# Editing an antibody Fv against a bacterial DUF4286 family protein

Target sequence: MIINTTFHVAYEVEPDFKKWILNTYIPYANVDCGLSDPLFMRILADMEGGTGYAVQLKSASVEATEQWLECQQPVKLAEMSSIWADKVMYFTTIMEEVAP

Starting Fv, with the heavy and light chains each numbered sequentially: VH: EVKLHQSGAELVNPGASVKISCKAPGYTFNLFFMEWVKQRPGHGLEWIGEIYLGQGETNYNEKFKDKATFTADTSSNTAYMQLSSLTSDDSAVYYCAKFYPSYWGQGTTVTVSS VL: DIELTQSPSSMYASLGERVTITCKASQDIGKFLNWFQQKPGKSPKTLIYHANNLVDGVPSRFSGSGSGQDYSLIISSLEFEDMGIYYCLQSFNGISTFGGGTKLELK

In silico complex, binder last:
Amino acid sequence: MIINTTFHVAYEVEPDFKKWILNTYIPYANVDCGLSDPLFMRILADMEGGTGYAVQLKSASVEATEQWLECQQPVKLAEMSSIWADKVMYFTTIMEEVAP
Amino acid sequence: EVKLHQSGAELVNPGASVKISCKAPGYTFNLFFMEWVKQRPGHGLEWIGEIYLGQGETNYNEKFKDKATFTADTSSNTAYMQLSSLTSDDSAVYYCAKFYPSYWGQGTTVTVSS
Amino acid sequence: DIELTQSPSSMYASLGERVTITCKASQDIGKFLNWFQQKPGKSPKTLIYHANNLVDGVPSRFSGSGSGQDYSLIISSLEFEDMGIYYCLQSFNGISTFGGGTKLELK
Repeated sequence: MIINTTFHVAYEVEPDFKKWILNTYIPYANVDCGLSDPLFMRILADMEGGTGYAVQLKSASVEATEQWLECQQPVKLAEMSSIWADKVMYFTTIMEEVAP
Repeated sequence: EVKLHQSGAELVNPGASVKISCKAPGYTFNLFFMEWVKQRPGHGLEWIGEIYLGQGETNYNEKFKDKATFTADTSSNTAYMQLSSLTSDDSAVYYCAKFYPSYWGQGTTVTVSS
Repeated sequence: DIELTQSPSSMYASLGERVTITCKASQDIGKFLNWFQQKPGKSPKTLIYHANNLVDGVPSRFSGSGSGQDYSLIISSLEFEDMGIYYCLQSFNGISTFGGGTKLELK
């Protein structure tokens, strides 16, 4: 299963946000929570007032996905919100690969 | 075992340049903020700056902005730091690192002759 | 630039003693603070990231705490292998700064 989180990031906090994603969020998800194959992508569509980013993570099971969404991701998203408030907004989509 | 491998010790003349290499694991190279750190004998650690290996973006400590230049080569999974206009104050051990996960190079000793 | 004041600069402690090393930032750094250990002749290693997250493989006697401007590294029961120099680092706002270091020596 693929867990995609899209972030809308205000221009003034973008450099620190990118560092936090790479130095805290992704390592937490990958090393501490066992999610795999991280991708960090800039969304090329124009967004009003900021830049869009996506982080994709691979989950081995429904249980691992639920643990991330219910218990693990909220901890890091609360940290993010305490630092940047509404300057970083987000939403998460759960996906599975559709074979060609 | 995943770790960073740095180029060997350098003995150089004042005013010269030196280029230190740091080879990183290939499967995560484009997700690295590679950190560069200086340690002089009897002194603590100093942060020189960092490079985001996936995009080439850099942040430099103001003290080192005219001293250090970071580059990367994704085809060889290698980051580089060039130090220019060397003086005796540049004699130190230099580390490349990712702070988390904890990946540190073995250090590269640069000695600037008198 | 954000300044870090690390205390103490050096200390002696006995085996089994609780050790606390502090790091004070000149402004709120939002828990963007790491702790490192360097043993003589070795590269540093990361002990704690983002103020209070213990790096995998680091002994559980190590912990971190703090928020805002005030942070601490705690060793609950000192062991012989814990001798070395400890550093904090802040990474808020794109520019990182090391604390001055704390040399920990066993009695």

None of these binders was made or tested, so every structure and binding effect here is a prediction.

## Trial 1: Glutamine in place of heavy Glu50, lysine in place of light Phe92

Predicted binding is weaker with this pair, and the model cannot place the Fv reliably. Heavy Glu50 forms a salt bridge with target Lys19, which neutral glutamine cannot keep. Light Phe92 only grazes target Asp16. The lost charge pair is a plausible cause, but the edits are not separated.

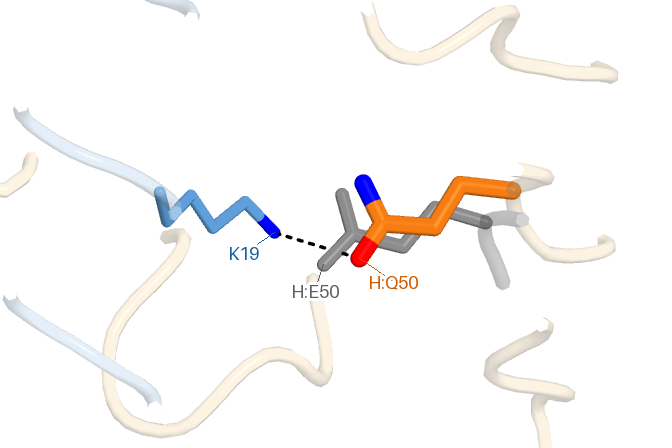
Glutamine in place of heavy Glu50 near target Lys19, with the old side chain gray, the new one orange and the target blue. In every panel, a dashed line is a polar contact in that particular model; the text follows the consensus of the predictions, so the two can differ.

## Trial 2: Valine in place of heavy Tyr52, aspartates in place of light Tyr49, Ser91 and Ser96

The modelled interaction gets much weaker, with no dependable pose. In the current lead, heavy Tyr52 rests on target Leu22, light Tyr49 hydrogen-bonds to target Asp32, and the serines just reach target Lys19. Aspartate at light 49 could repel Asp32, one of several possible costs.

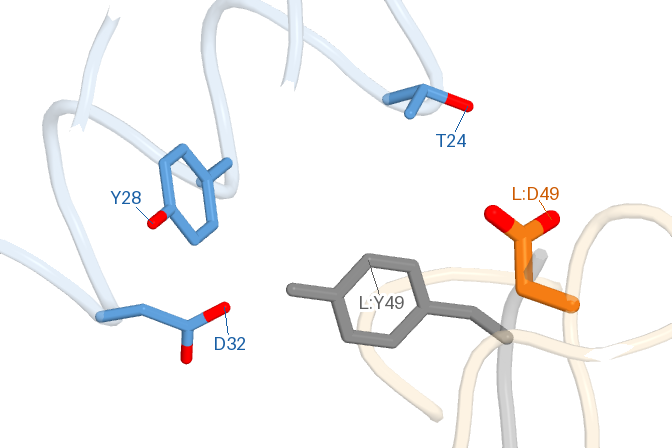
Aspartate in place of light Tyr49, with target Thr24, Tyr28 and Asp32.

## Trial 3: Threonine in place of light Gly94

Predicted affinity is about the same, so the edit is set aside. The backbone hydrogen bonds from this CDR-L3 position to target Asp16 and Lys19 survive, and threonine adds packing against target Pro15. Light Asn93 and Ser96 also gain hydrogen bonds to Lys19. Why these additions bring no benefit is unclear.

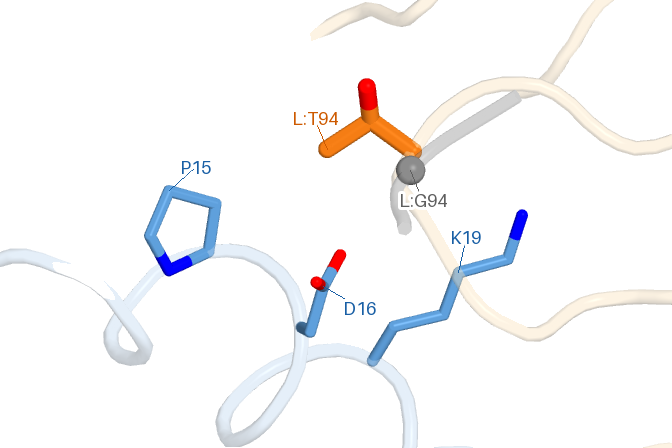
Threonine in place of light Gly94, with target Pro15, Asp16 and Lys19.

## Trial 4: Glutamate in place of heavy Gln55

Predicted binding is stronger, and this becomes the current lead. The glutamine, in CDR-H2, has no lasting contact, whereas glutamate forms salt bridges with target Lys18, on a helix, and Arg42, on a strand. The side chains are nearly the same shape, so charge probably explains the gain. Heavy Pro101 also settles against target Pro27.

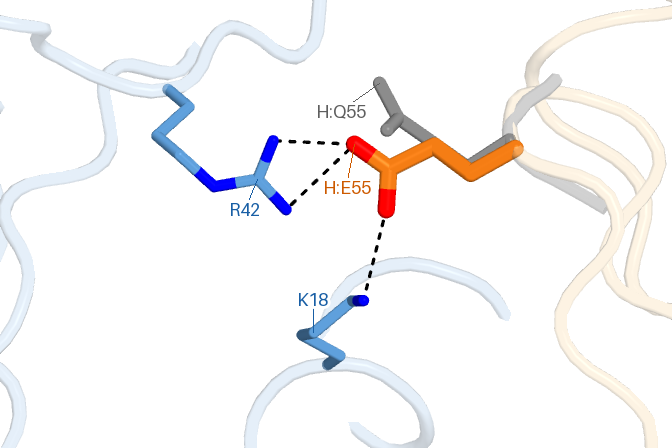
Glutamate in place of heavy Gln55, with target Lys18 and Arg42.

## Trial 5: Phenylalanine in place of heavy Leu31, arginine in place of heavy Glu55, isoleucine in place of light Tyr49, threonine in place of light Asn93

By the model, this variant is far less likely to bind, and its position is uncertain. Arginine brings positive charge to where Glu55 pairs with target Lys18 and Arg42, making repulsion a suspect. The other edits may also disturb heavy Leu31 against target Leu22 and Pro38, light Tyr49 against target Thr24 and Asp32, and the backbone bond from light Asn93 to target Asp16.

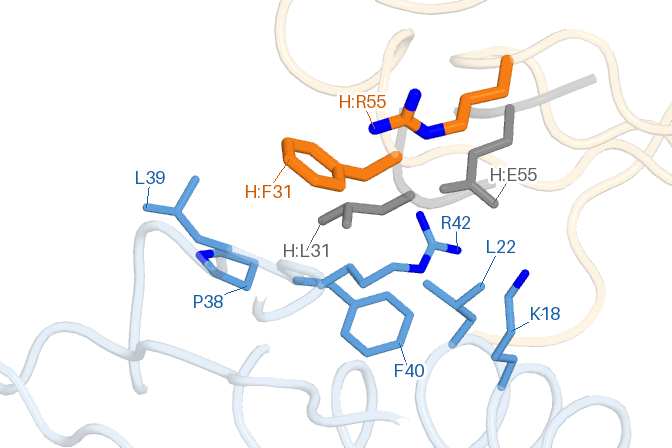
Phenylalanine and arginine in place of heavy Leu31 and Glu55, laid onto the earlier pose, with target Lys18, Leu22, Pro38 and Arg42.

## Trial 6: Isoleucine in place of heavy Leu31, tryptophan in place of heavy Tyr52, phenylalanine in place of heavy Tyr100, leucine in place of light Phe92

Predicted affinity is much lower, and no clear binding mode emerges. Heavy Tyr100, in CDR-H3, lies against target Pro27 and hydrogen-bonds to target Asp32; phenylalanine keeps the ring but lacks the hydroxyl. Heavy 31 and 52 both change shape beside target Leu22, while light 92 has little contact to lose. Each swap looks conservative, and none can be singled out.

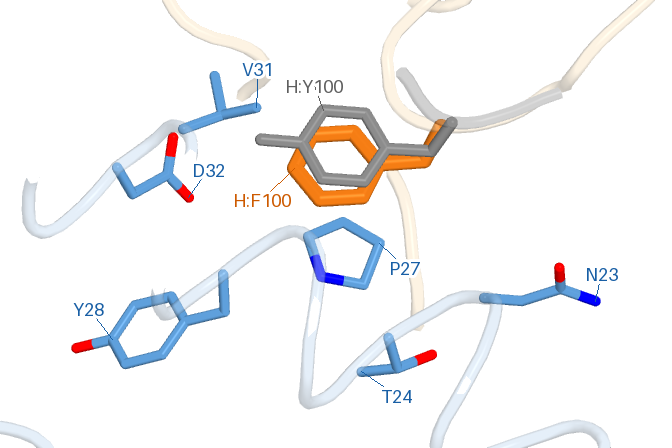
Phenylalanine in place of heavy Tyr100, with target Pro27, Asp32 and their neighbours.

## Trial 7: Asparagine in place of heavy Phe33, threonine in place of heavy Lys98

Together these make the modelled interaction much weaker and leave the docking unresolved. Heavy Phe33 covers target Lys19 and Leu22, and heavy Lys98 hydrogen-bonds to target Asn23 and the Leu22 backbone. The shorter replacements probably lose both nonpolar surface and reach along this helix.

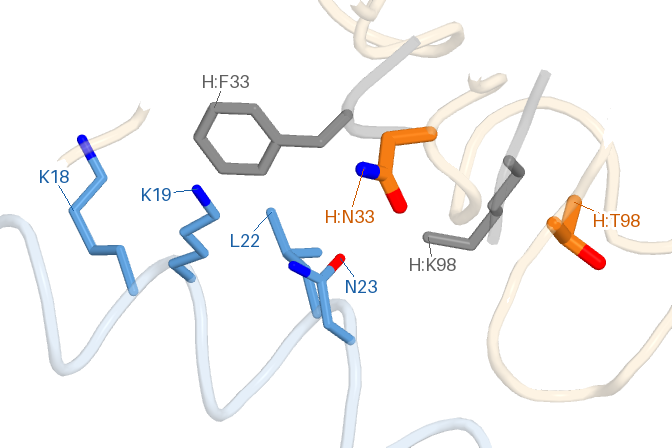
Asparagine and threonine in place of heavy Phe33 and Lys98, with target Lys18, Lys19, Leu22 and Asn23.

## Trial 8: Tyrosine in place of heavy Glu55

Predicted binding is much weaker, without a trustworthy pose. Tyrosine cannot make the salt bridges to target Lys18 and Arg42. Yet neutral glutamine allowed binding in the starting model, so the ring may also be hard to accommodate in this version of the loop.

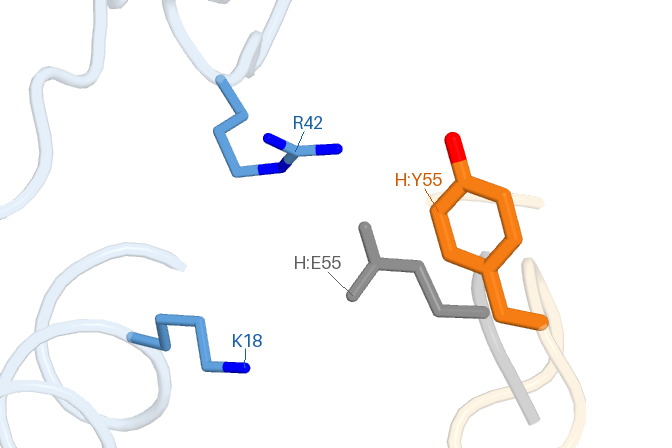
Tyrosine in place of heavy Glu55, with target Lys18 and Arg42.

## Trial 9: Tryptophan in place of heavy Phe33, asparagine in place of heavy Tyr52, arginine in place of light Ser91, proline in place of light Phe92

The model finds this Fv much less likely to bind and cannot settle its orientation. Heavy Phe33 and Tyr52 between them cover target Lys18, Lys19 and Leu22, and one grows while the other shrinks. In the light chain, arginine puts positive charge near Lys19, and proline constrains the backbone near target Asp16. Any of these could contribute.

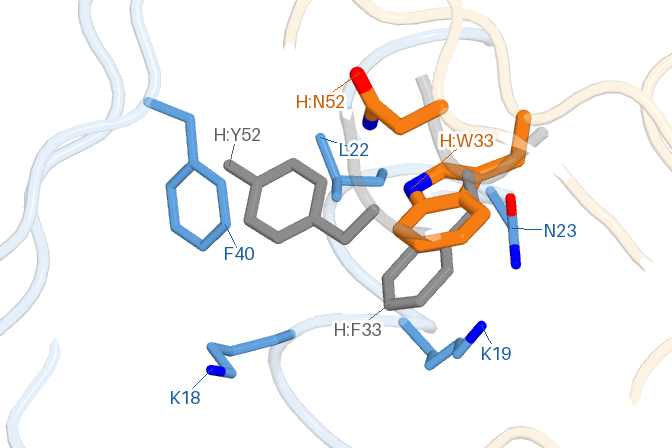
Tryptophan and asparagine in place of heavy Phe33 and Tyr52, with target Lys18, Lys19 and Leu22.

## Trial 10: Serine in place of heavy Leu31, phenylalanine in place of light Tyr49

Predicted affinity falls steeply, and the pose becomes unreliable. Serine offers little to replace the leucine's nonpolar contact with target Leu22 and Pro38. At light 49, a framework position, phenylalanine could still lie against target Thr24 but cannot hydrogen-bond to target Asp32. Either loss might matter.

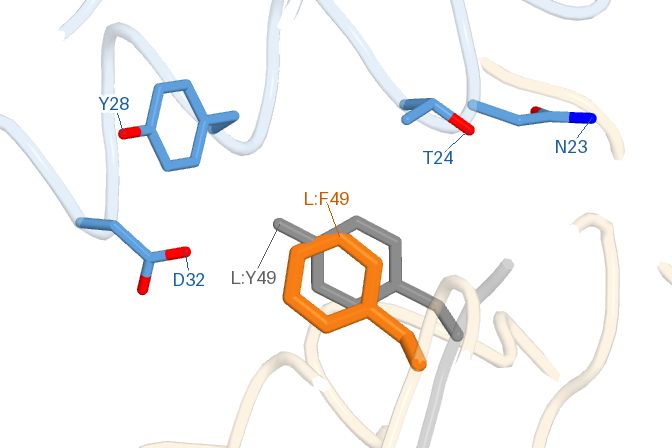
Phenylalanine in place of light Tyr49, with target Asn23, Thr24, Tyr28 and Asp32.

## Trial 11: Lysine in place of heavy Tyr52

This edit alone makes the modelled interaction far weaker, with no convincing placement. The tyrosine lies against target Lys18 and Leu22. Lysine removes the ring and puts positive charge beside Lys18, so repulsion may compound the lost packing.

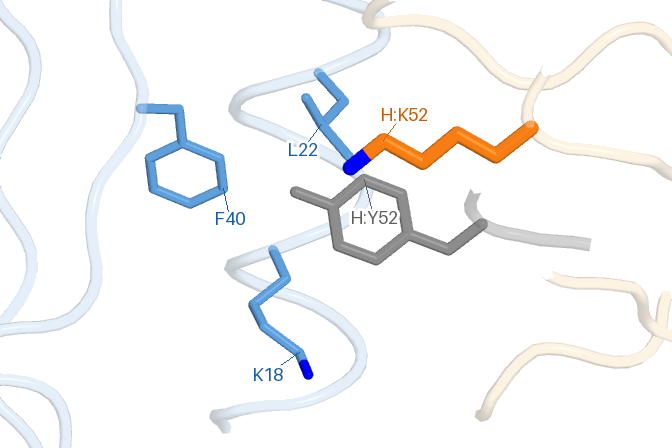
Lysine in place of heavy Tyr52, with target Lys18, Leu22 and Phe40.

## Trial 12: Histidine in place of heavy Glu57, leucine in place of light Tyr49

Predicted binding is much weaker, and the complex is poorly defined. Histidine gives up the negative charge that pairs heavy Glu57 with target Lys18. Leucine drops the ring that meets target Thr24 and the hydroxyl that bonds to target Asp32. Their separate costs are unknown.

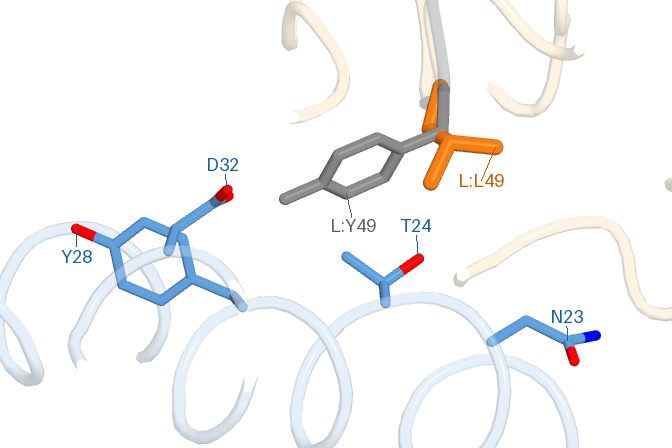
Leucine in place of light Tyr49, laid onto the earlier pose, with target Asn23, Thr24, Tyr28 and Asp32.

## Trial 13: Histidine in place of light Gly30

Predicted affinity is higher, and the edit joins Glu55 in the current lead. Glycine, in CDR-L1, hardly reaches target Ile83, while the histidine ring lies against it. The gain probably comes from covering nonpolar helix surface that glycine leaves open.

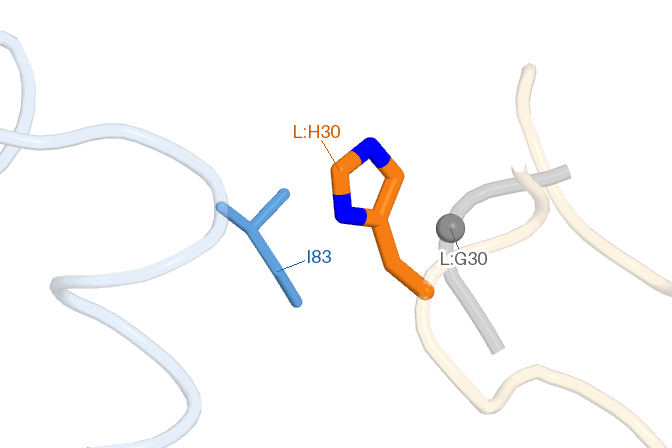
Histidine in place of light Gly30, with target Ile83.

## Trial 14: Aspartate in place of heavy Tyr52, histidine in place of light Phe32, lysine in place of light Asn53, threonine in place of light Gly94

The modelled interaction gets stronger, and all four edits are carried forward. Light Phe32 lay against target Trp20, Ile83 and Trp84; histidine keeps the Trp20 contact and trades the others for hydrogen bonds to target Thr24 and Glu79. Light Lys53 reaches the oppositely charged target Asp32, where asparagine only skimmed target Lys76. Light Thr94 repeats the contacts of trial 3.

Heavy Asp52 gives up the tyrosine's packing and merely brushes target Leu22, so the ring is dispensable here, perhaps because an acid suits nearby target Lys18. Elsewhere, light Phe92 gains contact with Ile83, while heavy Pro101 leaves target Pro27 and light His50 leaves Thr24. No single edit can take the credit.

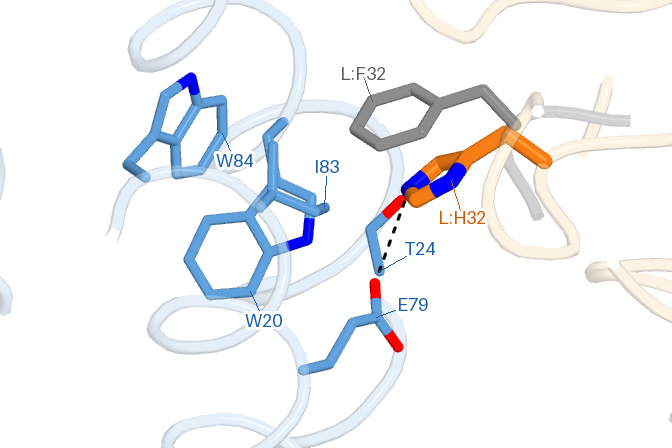
Histidine in place of light Phe32, with target Trp20, Thr24, Glu79, Ile83 and Trp84.

## Trial 15: Tyrosine in place of heavy Glu55

This time predicted binding is essentially unchanged, and the current lead keeps glutamate. Tyrosine trades the salt bridges to target Lys18 and Arg42 for packing on target Phe40 and a hydrogen bond to its backbone. Heavy Asp52 also closes onto target Leu22. The contrast with trial 8 may arise because Asp52 leaves more room and supplies another acid, though the light chain has changed too.

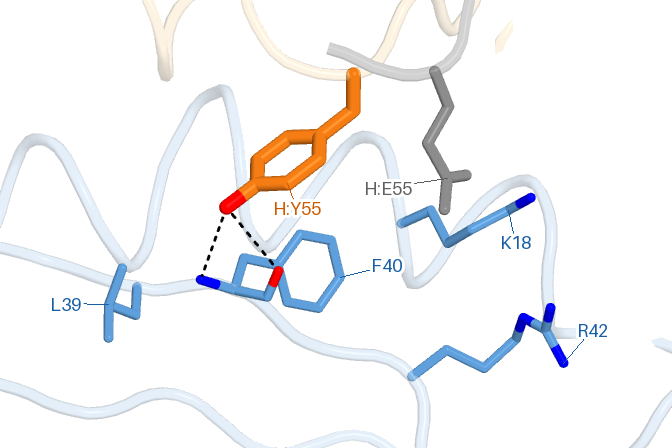
Tyrosine in place of heavy Glu55, with target Lys18, Leu39, Phe40 and Arg42.

## Trial 16: Asparagine in place of light His32

By the model, this variant is less likely to bind, so histidine stays. Asparagine only skims target Trp20, Thr24, Glu79 and Ile83, losing both the packing and the hydrogen bonds, although light Thr94 gains contact with target Asp16. Polarity alone seems insufficient; the site appears to need a ring's size and reach.

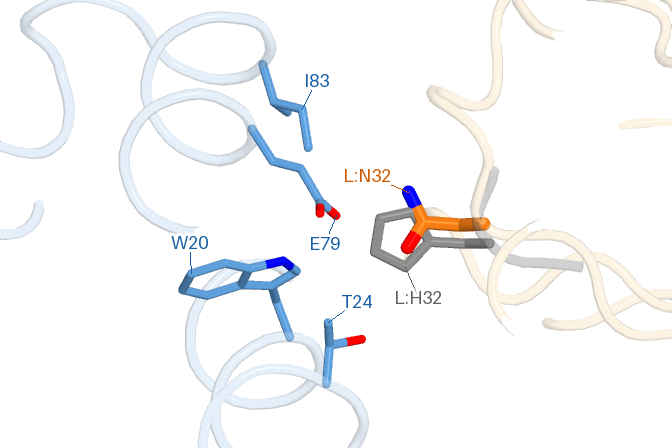
Asparagine in place of light His32, with target Trp20, Thr24, Glu79 and Ile83.

## Trial 17: Aspartate in place of heavy Glu57, phenylalanine in place of light Tyr49

Predicted binding is stronger, and both edits are kept. Heavy Asp57 preserves the salt bridge to target Lys18 with a shorter side chain. Unlike in trial 10, light Tyr49 no longer has a persistent contact, so its hydroxyl is probably cheap to lose. Phenylalanine lightly touches target Asn23 and Thr24. These small differences do not clearly explain the gain.

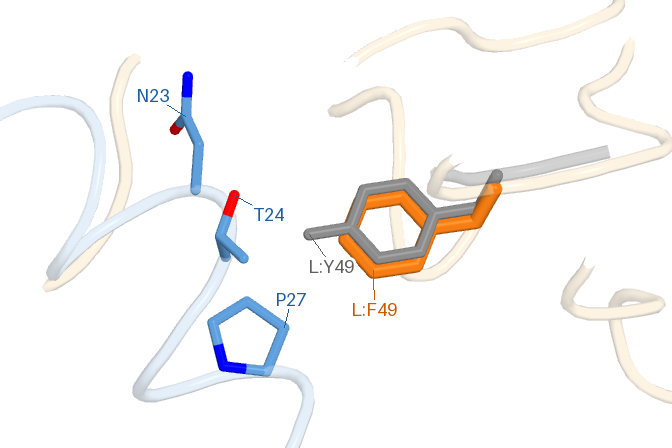
Phenylalanine in place of light Tyr49, with target Asn23, Thr24 and Pro27.

## What this target wants from a binder

The last variant is the best overall, with a confidently modelled interface and much stronger predicted binding than the start. It carries heavy Asp52, Glu55 and Asp57, and light His30, His32, Phe49, Lys53 and Thr94.

Final sequence: VH: EVKLHQSGAELVNPGASVKISCKAPGYTFNLFFMEWVKQRPGHGLEWIGEIDLGEGDTNYNEKFKDKATFTADTSSNTAYMQLSSLTSDDSAVYYCAKFYPSYWGQGTTVTVSS VL: DIELTQSPSSMYASLGERVTITCKASQDIHKHLNWFQQKPGKSPKTLIFHANKLVDGVPSRFSGSGSGQDYSLIISSLEFEDMGIYYCLQSFNTISTFGGGTKLELK

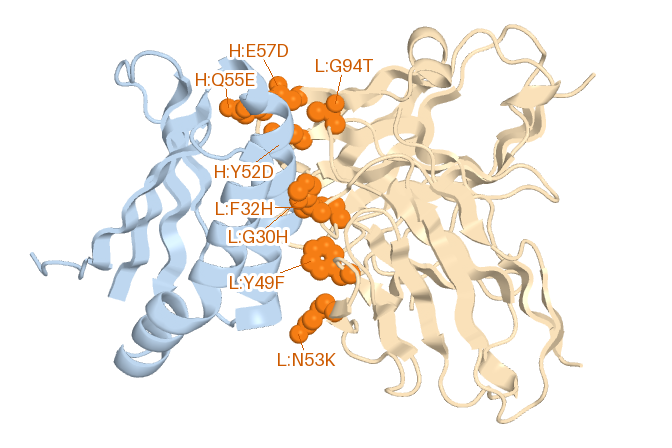
The final complex, with the target pale blue, the binder pale orange and side chains that differ from the start as orange spheres.

The predictions favor acids in CDR-H2 facing the target's basic patch. In the final model, heavy Glu50 pairs with target Lys19, heavy Asp52, Glu55 and Asp57 with target Lys18, and Glu55 also with target Arg42. The target's acids take complementary partners: Asp32 meets light Lys53 and the hydroxyl of heavy Tyr100, and Glu79 meets light His32 and His50.

The favored design also covers nonpolar surface, with heavy Leu31 on target Pro38, heavy Phe33 on target Leu22, heavy Tyr100 on target Pro27 and Val31, and light His30 and Phe92 on target Ile83. Light 32 appears to suit a ring that can pack on target Trp20 and also hydrogen-bond. The CDR-L3 backbone holds target Asp16 and Lys19, with either glycine or threonine at light 94.

The predictions argue against positive charge near target Lys18 and against shrinking light His32. Replacing heavy Leu31, Phe33, Glu50 or Tyr100 also looks risky, though each was changed only alongside other edits. Tyrosine at heavy 55 fares very differently in different leads, so an edit's predicted effect needs rechecking when its neighbours change.